# Reworking an antibody Fv against A2Y95_13105, one candidate at a time

The target is UPF0102 protein A2Y95_13105, from Bacteria.

Target sequence: MRRRTGATGEALARRALEREGYRVLSCNYRCRYGEVDLVAEERGIIAFVEVKTRRGGAFGLPALAVTRAKRGRMIRVALHYLATNRLTGVTARFDVVSVIASSEGWKVEILRNAFSVEEGG

Starting antibody Fv, each chain numbered sequentially as shown: VH: EVQLQQSGPELVKPGASVKMSCKASGYNFTDSSMNWVKQSHGKSLEWIGRIIPWANFIFYNQKFKGKATLTVDKSSRTAHMELRSLTSADSALYFCVRPEGLLSNDFAYWGQGTTVTVSS VL: DILLTQSPAILSVSPGERVSFSCRASQSVYNDLHWYQQRTNGSPRLVIKYASQSVSGIPSRFSGSGSGTDFTLSINSVESEDIADYYCQQDEQLRSTFGGGTKLEIK

Structure prediction before any mutation:
């Protein structure tokens, strides 16, 4: 499961999500279409989460962007997760968590609904 | 048994819009996607798009973005497609179609089709 | 978009003959290739799924083969009820496409 640098970022992202009321259902969910860093539930919505870890720099929407190719893979993985776990009739969305390391510690920002299905597919 | 009952034929003028329906029965409506397919007079088949009610996702063929709008009404187990800014090129037979199951990509079940005729 | 090319446009065979329909994809669709029969005034009907899997209610004379980019639908002894248009379809990238179709005629 965890990779070196990404594992620290994912642990911080998980902690931040849990503080915001998410319940993490799976870490590093993988299938033949790719992987998703975190799968979590927030108030009945299943969120598929991309964690972006950076050192320094400013936050911004461009820094939080998910490429078109990655969006397509995340959507396929999400459909696989929902079907395999028999989670029919639930609302799903795609979130991004940005984790920035700086001299003053870690800054974590959660972007809900970072992209829609039409943007990735 | 799985049935997809489509609304009746439509005769419409250029520039107008049409909204057709596809009522599903014999299965849990949220257990599969609903797809729409255009069949032109030359018998070619074109996939228009897919709405996945169990994941709340919508996919469009790029050719039909801005032309077609897909929606579902889960309570009535009915899918809808609206075509706007109609031209003679939109005159065709339109099918609603679903795959066999949740992860299936085959189109196992077809409606009877809705004919749209655009004439001035 | 993944282009599916069907050939030939028309197949003419005698009753009892074996016939094969070709579908070629512009890039690999793995085994995500399905075949449909459409009789005059009817809706398409699924006859082979996932390149080679049988479909309940479809006569055993229908079979499919291929993977990747080259696919074949075969009828090992054509009957008059098989007169129809035949289409291939793929859905590998969440965006489905169809081939142009092949018309089967019986001499």

Every structure and every effect on binding described here is computed, not measured in a laboratory.

1. What happens when four contact-loop residues change at once: heavy F57A, heavy F59G, heavy L102F and light L94Y? In the starting design, heavy F57 (CDR-H2) packs against target I75, L79, A92, F94 and V117, and its neighbor F59 against I75 and V117. Heavy L102 (CDR-H3) lightly touches A83 and T88, while light L94 (CDR-L3) rests on R76.
Result: computed binding goes down sharply, and the starting design remains the incumbent. The model no longer places the antibody with confidence, so no new contacts can be read. Alanine and glycine remove two aromatic rings from a greasy patch, which probably contributes, though four substitutions moved together.

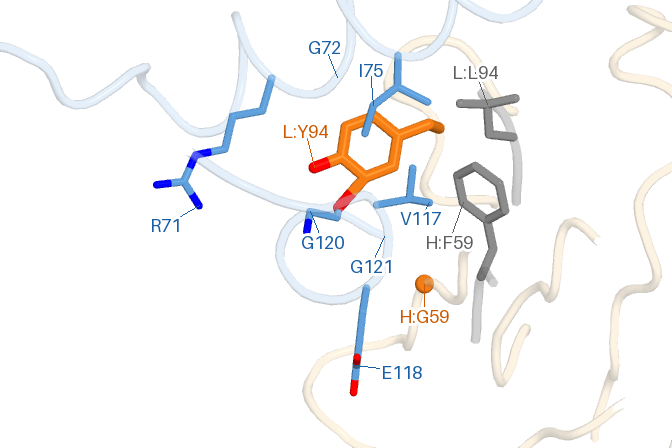
Light L94Y and heavy F59G near target G72, I75 and V117, with the old side chains in gray, the new ones in orange and the target's residues in blue. Throughout, dashed lines are the polar contacts of just the one model drawn; the text goes by what most predictions agree on, which may be fewer bonds.

2. Can leucine stand in for the aromatic ring at heavy 59? This candidate pairs heavy F59L with light E92F. Heavy F59 packs on target I75 and V117; light E92 (CDR-L3) uses its backbone to hydrogen-bond R76.
Result: the pair is expected to reduce affinity, and the incumbent stays. The predicted placement is again too uncertain to show what the new residues touch. Leucine is still hydrophobic but lacks the flat ring, a possible factor that this pairing cannot isolate.

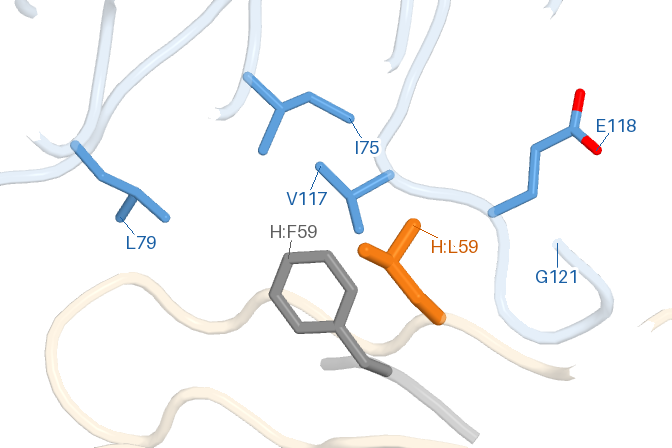
Heavy F59L beside target I75, L79 and V117.

3. Is there room for a polar side chain at heavy 55? The substitutions are heavy A55N and heavy I58M, both in CDR-H2. A55 makes light contact with target L79, L82 and V90, and I58 brushes V117.
Result: a large drop in predicted affinity, so the incumbent is kept. No trustworthy arrangement of the new side chains emerges. Asparagine is polar and would sit among hydrophobic target residues, a likely mismatch, but I58M may share the blame.

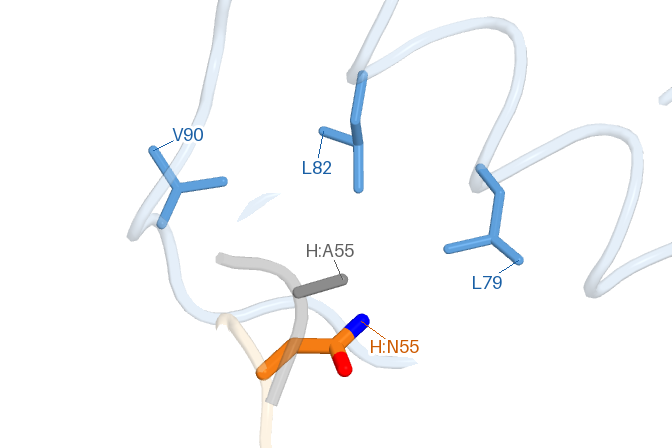
Heavy A55N facing target L79, L82 and V90.

4. How much depends on the tryptophan at heavy 54? The candidate carries heavy W54L and heavy L103R. W54 (CDR-H2) packs on target L79, L82, A83 and T88, and its backbone hydrogen-bonds the backbone of G89. L103 (CDR-H3) packs on A83.
Result: computed binding falls steeply; the incumbent holds its place. The model gives no dependable pose for either replacement. Both changes plausibly hurt, since one gives up a large aromatic surface and the other puts a charge where a hydrophobic residue met an alanine.

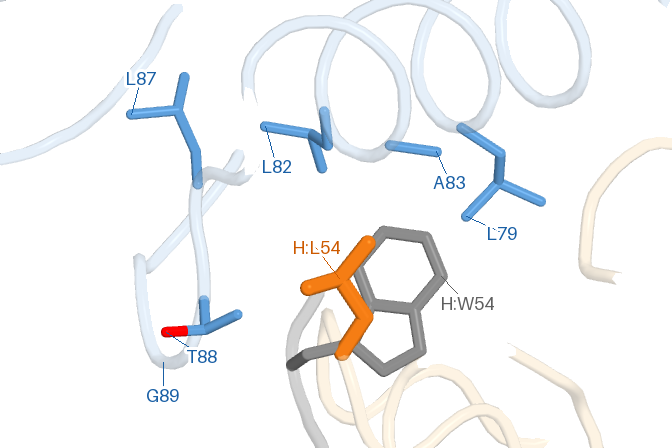
Heavy W54L near target L79, L82, A83, T88 and G89.

5. What if polar or minimal side chains replace several residues across both chains? Here the substitutions are heavy A55T, heavy F57N, light D91Y and light L94G. Heavy A55 lightly meets target L79, L82 and V90, and heavy F57 packs on I75, L79, A92, F94 and V117. Light D91 has no steady target contact, while light L94 packs on R76.
Result: this group is expected to reduce affinity greatly, and nothing is carried forward. The new interface cannot be read reliably. Polar asparagine is a poor match for the hydrophobic surroundings of heavy 57, a reasonable partial explanation for a four-part change.

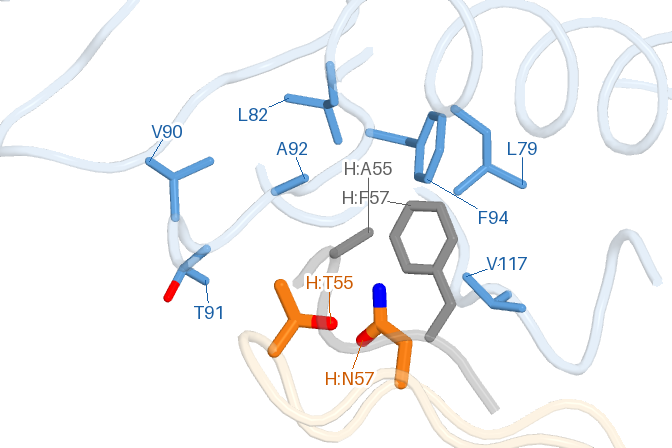
Heavy F57N and heavy A55T, laid onto the earlier design's pose, near target L79, V90, A92 and F94.

6. Does position 57 need an aromatic ring, or just something hydrophobic? The candidate combines heavy F57L with heavy L103F. F57 covers target I75, L79, A92, F94 and V117; L103 packs on A83.
Result: predicted affinity is far lower, leaving the incumbent unchanged. Once more the modelled pose is too unsure to interpret. Leucine is smaller than phenylalanine and has no ring, which may leave the patch less well covered, but L103F could also matter.

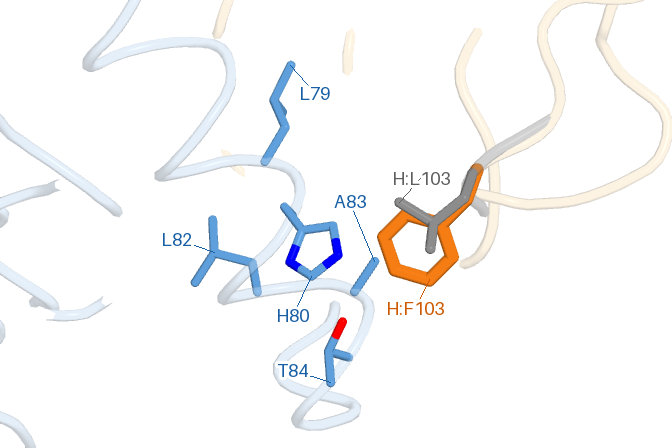
Heavy L103F, laid onto the earlier design's pose, near target L79, H80, A83 and T84.

7. What does a larger ring do at heavy 57, with a positive charge at heavy 102? The substitutions are F57W and L102R. F57 packs on target I75, L79, A92, F94 and V117, while L102 only grazes A83 and T88.
Result: computed binding goes up, and this candidate becomes the incumbent. W57 keeps all the old contacts and adds A78. R102 packs on A83 and hydrogen-bonds both T88 and the backbone of L87. Elsewhere, heavy T30 now packs on T88, heavy N105 hydrogen-bonds Y33, and light L94 reaches G72. More aromatic surface and new polar bonds both fit the gain; their shares are unknown.

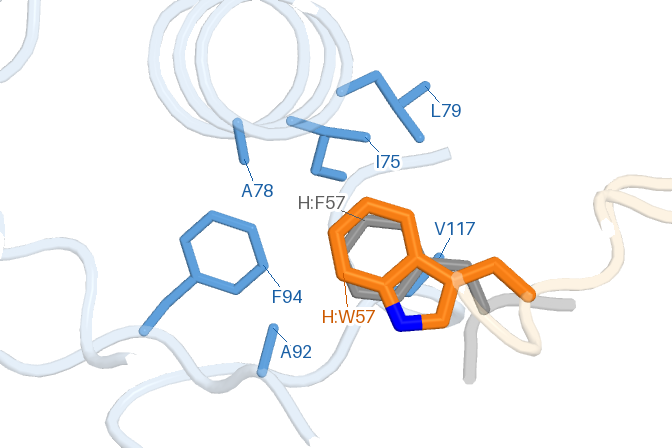
Heavy F57W among target I75, A78, L79, A92, F94 and V117.

8. Is the new tryptophan worth keeping in different company? This candidate has heavy T30S, heavy W57F, heavy L103F and light E92N. In the incumbent, T30 (CDR-H1) packs on target T88, W57 on I75, A78, L79, A92, F94 and V117, and L103 on H80 and A83. Light E92 forms a salt bridge with R32 and a backbone hydrogen bond to R76.
Result: the group is expected to reduce affinity, so W57 and its partners stay. F57 loses A78, S30 loses T88, and N92 barely reaches R76. F103 adds T84, and light Q93 gains Y33, but the hydrogen bonds from R102 to T88 and from N105 to Y33 disappear. The overall loss of contacts fits the decline without singling out one substitution.

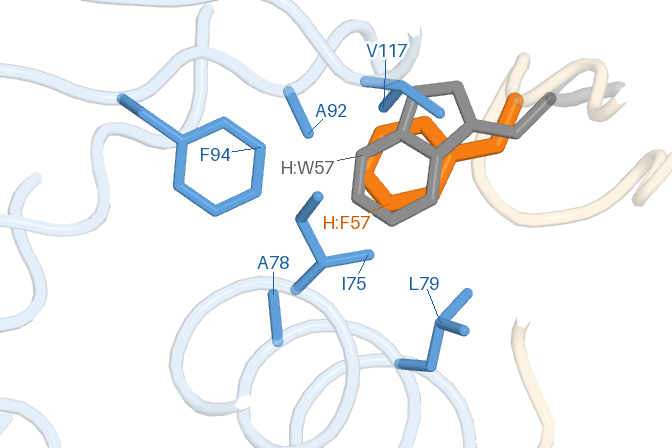
Heavy W57F near target I75, A78, L79, F94 and V117.

9. Can tyrosine replace tryptophan at heavy 54? Heavy W54Y is tried with light D32Y. W54 packs on target L79, L82 and A83 and keeps its backbone bond to G89; light D32 (CDR-L1) lies lightly against R32.
Result: computed binding drops a long way, and the incumbent remains. The antibody's placement becomes unreliable. Tyrosine brings a polar hydroxyl to a largely hydrophobic site, while D32Y removes a negative charge near an arginine; either could contribute.

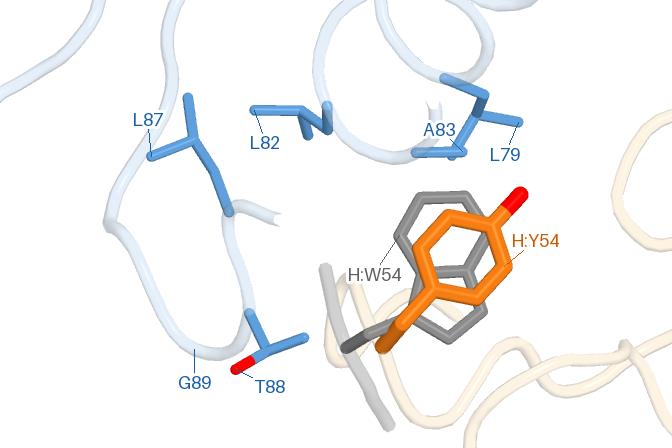
Heavy W54Y near target L79, L82, A83, T88 and G89.

10. Would tyrosine serve as well as arginine at heavy 102? The substitutions are heavy R102Y and heavy A55V. R102 packs on target A83 and hydrogen-bonds T88 and the backbone of L87; A55 lightly touches L79, L82 and V90.
Result: predicted affinity declines, and neither change is adopted. Y102 keeps only the A83 contact, and V55 still makes just light contact, now without V90. The pose shifts: W54 loses L82 and A83, T30 loses T88, and the backbone of L103 bonds to R32. Losing arginine's hydrogen bonds is a plausible cause, though V55 and the shift cloud the picture.

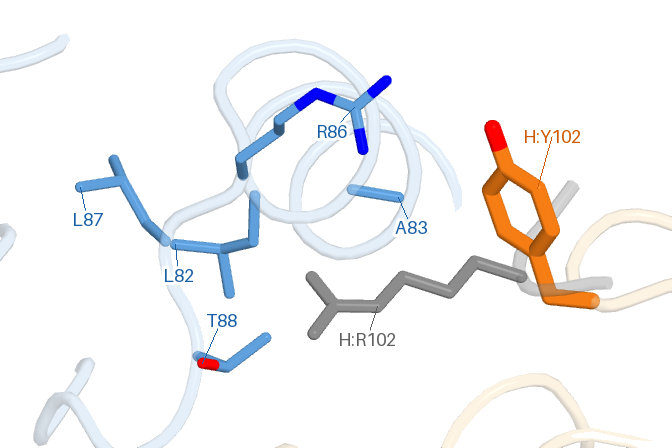
Heavy R102Y near target A83, L87 and T88.

11. What can long, flexible methionines do on both chains? The candidate has heavy A55M and light Q93M. A55 lightly touches target L79, L82 and V90, and light Q93 (CDR-L3) barely meets R76.
Result: the pair is expected to enhance affinity and is carried forward. M55 packs firmly on L82 and V90, and M93 packs on R73. W57 gains L82, N105 hydrogen-bonds R76, and light E92 packs on Y33, while W54 gives up L79 and L82 and T30 gives up T88. Methionine's larger hydrophobic surface is a likely reason at heavy 55, but the two substitutions are not separated.

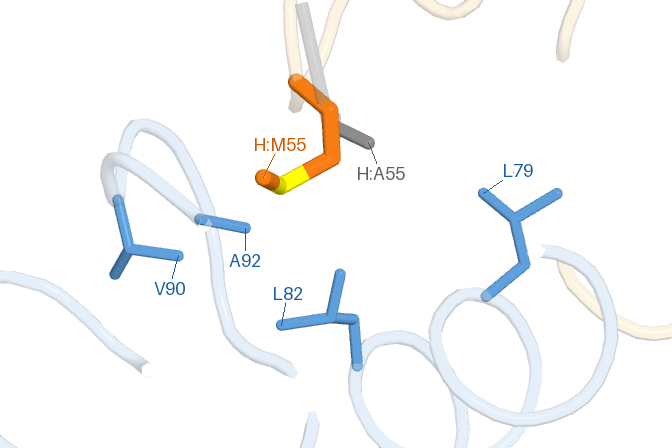
Heavy A55M near target L79, L82, V90 and A92.

12. Could a smaller aromatic ring now suit heavy 54? Heavy W54F comes with heavy P53I, light E92N and light R95Y. W54 packs on target T88 and keeps its backbone bond to G89; P53 has no steady contact. Light E92 packs on Y33, with a salt bridge to R32 and a backbone bond to R76. Light R95 hydrogen-bonds the backbone of G121 but sits near the like-charged R68.
Result: computed binding goes up, and all four substitutions join the incumbent. F54 packs on L79, L82, A83 and T88 and retains the G89 bond. Y95 packs on G121, I53 still touches nothing steadily, and N92 only grazes R76. F59 loses I75 and L79, and N105 loses Y33. The fuller hydrophobic contact of F54 and the removal of a like-charge clash both fit, with credit shared.

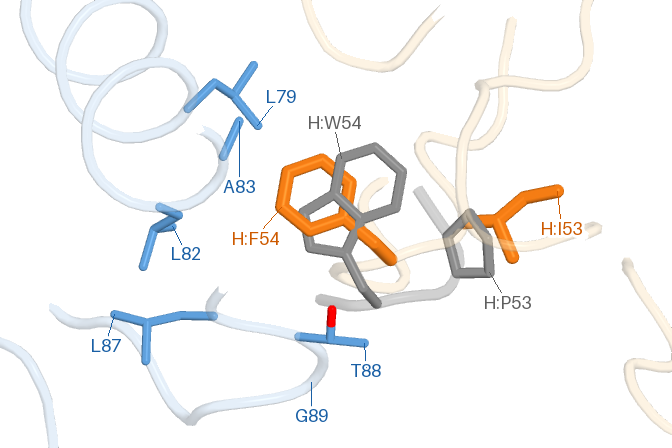
Heavy W54F and heavy P53I near target L79, L82, A83, T88 and G89.

13. Does heavy 54 accept leucine now that it holds phenylalanine? The candidate joins heavy F54L to heavy R102S. F54 packs on target L79, L82, A83 and T88 with a backbone bond to G89; R102 packs on A83 and hydrogen-bonds T88.
Result: the pair is expected to reduce affinity, and the incumbent stands. L54 keeps only T88, and S102 barely touches A83. Both new side chains are smaller and cover less of the target, which probably explains much of the loss.

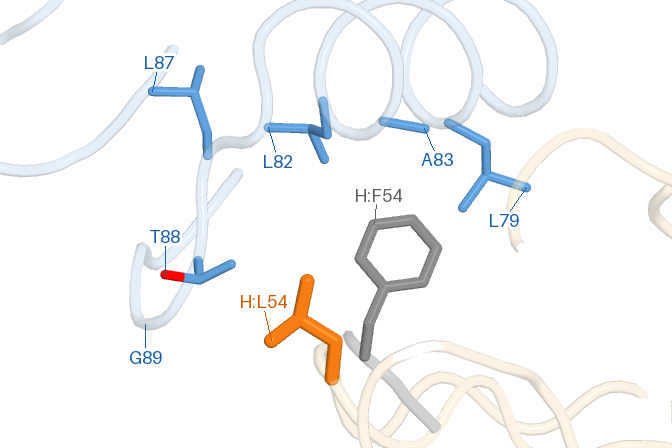
Heavy F54L near target L79, L82, A83, T88 and G89.

14. Will a smaller side chain do at heavy 59? Heavy F59V is combined with light Y95H. F59 packs on target V117, and light Y95 (CDR-L3) packs on G121.
Result: computed binding goes down, so both original residues stay. V59 makes only light contact with V117, E118 and G121. H95 hydrogen-bonds the backbone of G121, light D1 forms a salt bridge with R68, and the backbone of light D91 bonds to R76. Against that, M93 loses Y33 and R76, L94 loses G72, and heavy R50 ends up near the like-charged R76. The lost packing may outweigh the new polar contacts.

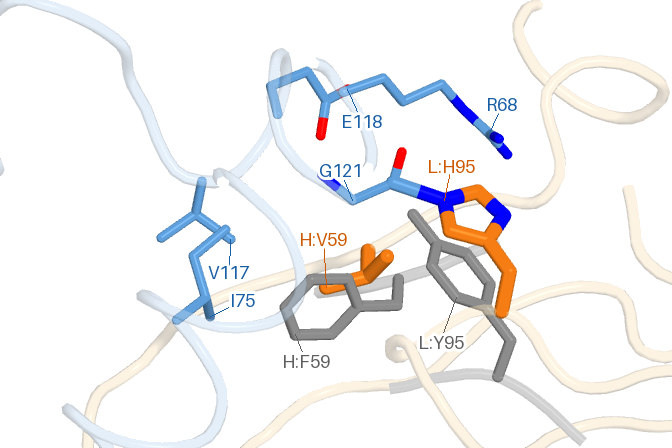
Heavy F59V and light Y95H near target R68, V117, E118 and G121.

15. Does one added hydroxyl matter at heavy 54? The substitutions are heavy F54Y and light Y95W. F54 packs on target L79, L82, A83 and T88 and keeps its backbone bond to G89; light Y95 packs on G121.
Result: predicted affinity falls, and the incumbent is retained. Y54 keeps T88 and the G89 bond but loses L79, L82 and A83. W95 has no steady contact, although F59 regains I75. Tyrosine's polarity is a likely poor fit for that hydrophobic trio, with W95 a possible second cause.

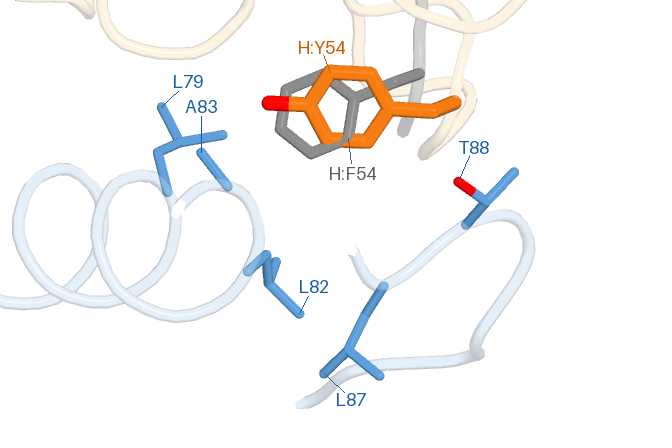
Heavy F54Y near target L79, L82, A83 and T88.

16. Does tyrosine fare differently at heavy 102 with a new neighbor? Heavy R102Y is paired with heavy N105H. R102 packs on target A83 and hydrogen-bonds T88; N105 lightly touches R32 and Y33.
Result: the pair is expected to reduce affinity, and the incumbent is unchanged. Y102 hydrogen-bonds the backbone of L87 and packs on L87 and T88, while H105 makes no steady contact. The pose shifts, with F54 exchanging L79 and L82 for G89, V90 and T91, and I52 losing L79. Losing those hydrophobic contacts may cost more than Y102 gains.

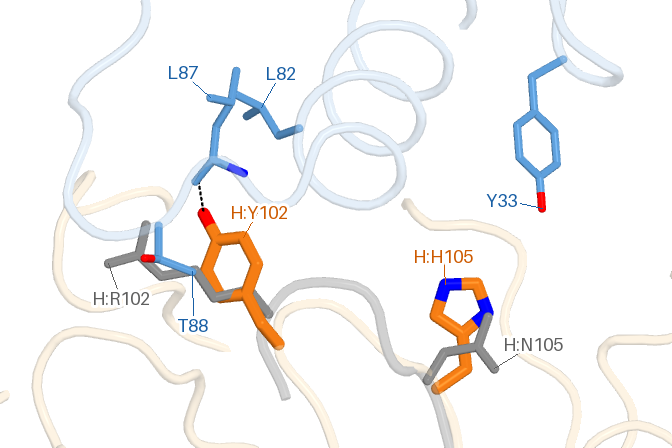
Heavy R102Y and heavy N105H, with the old binder laid onto the new pose, near target Y33, L82, L87 and T88.

## The final design

The best design overall is the candidate from trial 12, predicted to bind far better than the starting antibody. It carries heavy P53I, W54F, A55M, F57W and L102R, and light E92N, Q93M and R95Y.

Final antibody Fv: VH: EVQLQQSGPELVKPGASVKMSCKASGYNFTDSSMNWVKQSHGKSLEWIGRIIIFMNWIFYNQKFKGKATLTVDKSSRTAHMELRSLTSADSALYFCVRPEGRLSNDFAYWGQGTTVTVSS VL: DILLTQSPAILSVSPGERVSFSCRASQSVYNDLHWYQQRTNGSPRLVIKYASQSVSGIPSRFSGSGSGTDFTLSINSVESEDIADYYCQQDNMLYSTFGGGTKLEIK

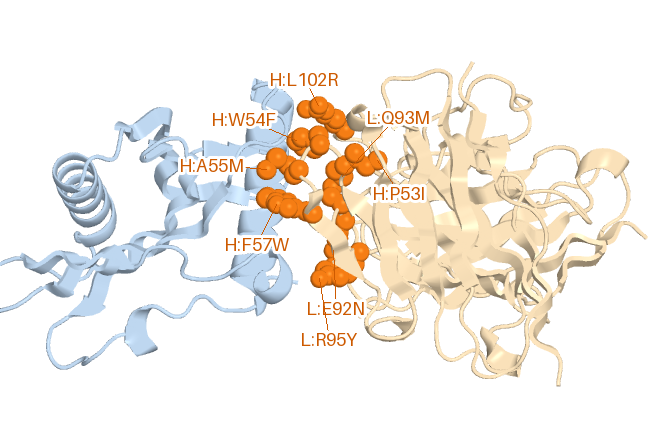
The whole final complex, with the target in pale blue, the binder in pale orange and the side chains that differ from the start as orange spheres.

## What this target wants from a binder

The predictions favor a hydrophobic, largely aromatic CDR-H2. Heavy 57 should carry a large aromatic residue against I75, L79, A92, F94 and V117: tryptophan appears in every improved design, while alanine, asparagine and leucine all appear in losing groups. Heavy 54 favors phenylalanine over L79, L82, A83 and T88; leucine and tyrosine each fail twice, always with a partner. Methionine at heavy 55 packs on L82 and V90, whereas asparagine, threonine and valine do not succeed there. Heavy 59 is best left as phenylalanine near V117.

In CDR-H3, arginine at 102 pairs contact with A83 with a hydrogen bond to T88, and no replacement tried improves on it. Leucine at 103 suits H80 and A83; arginine and phenylalanine there come only in losing groups.

The light chain's role is less certain, because its substitutions never appear alone. The final model favors methionine at 93 against Y33 and R76, leucine at 94 against G72, I75 and R76, and tyrosine at 95 against G121. Aspartate at 32 forms a salt bridge with target R32. Asparagine at 92 appears in both a losing and a winning group, so its own effect stays open.

What to avoid is polar or undersized side chains facing the hydrophobic patch, and positive charge near the target's arginines.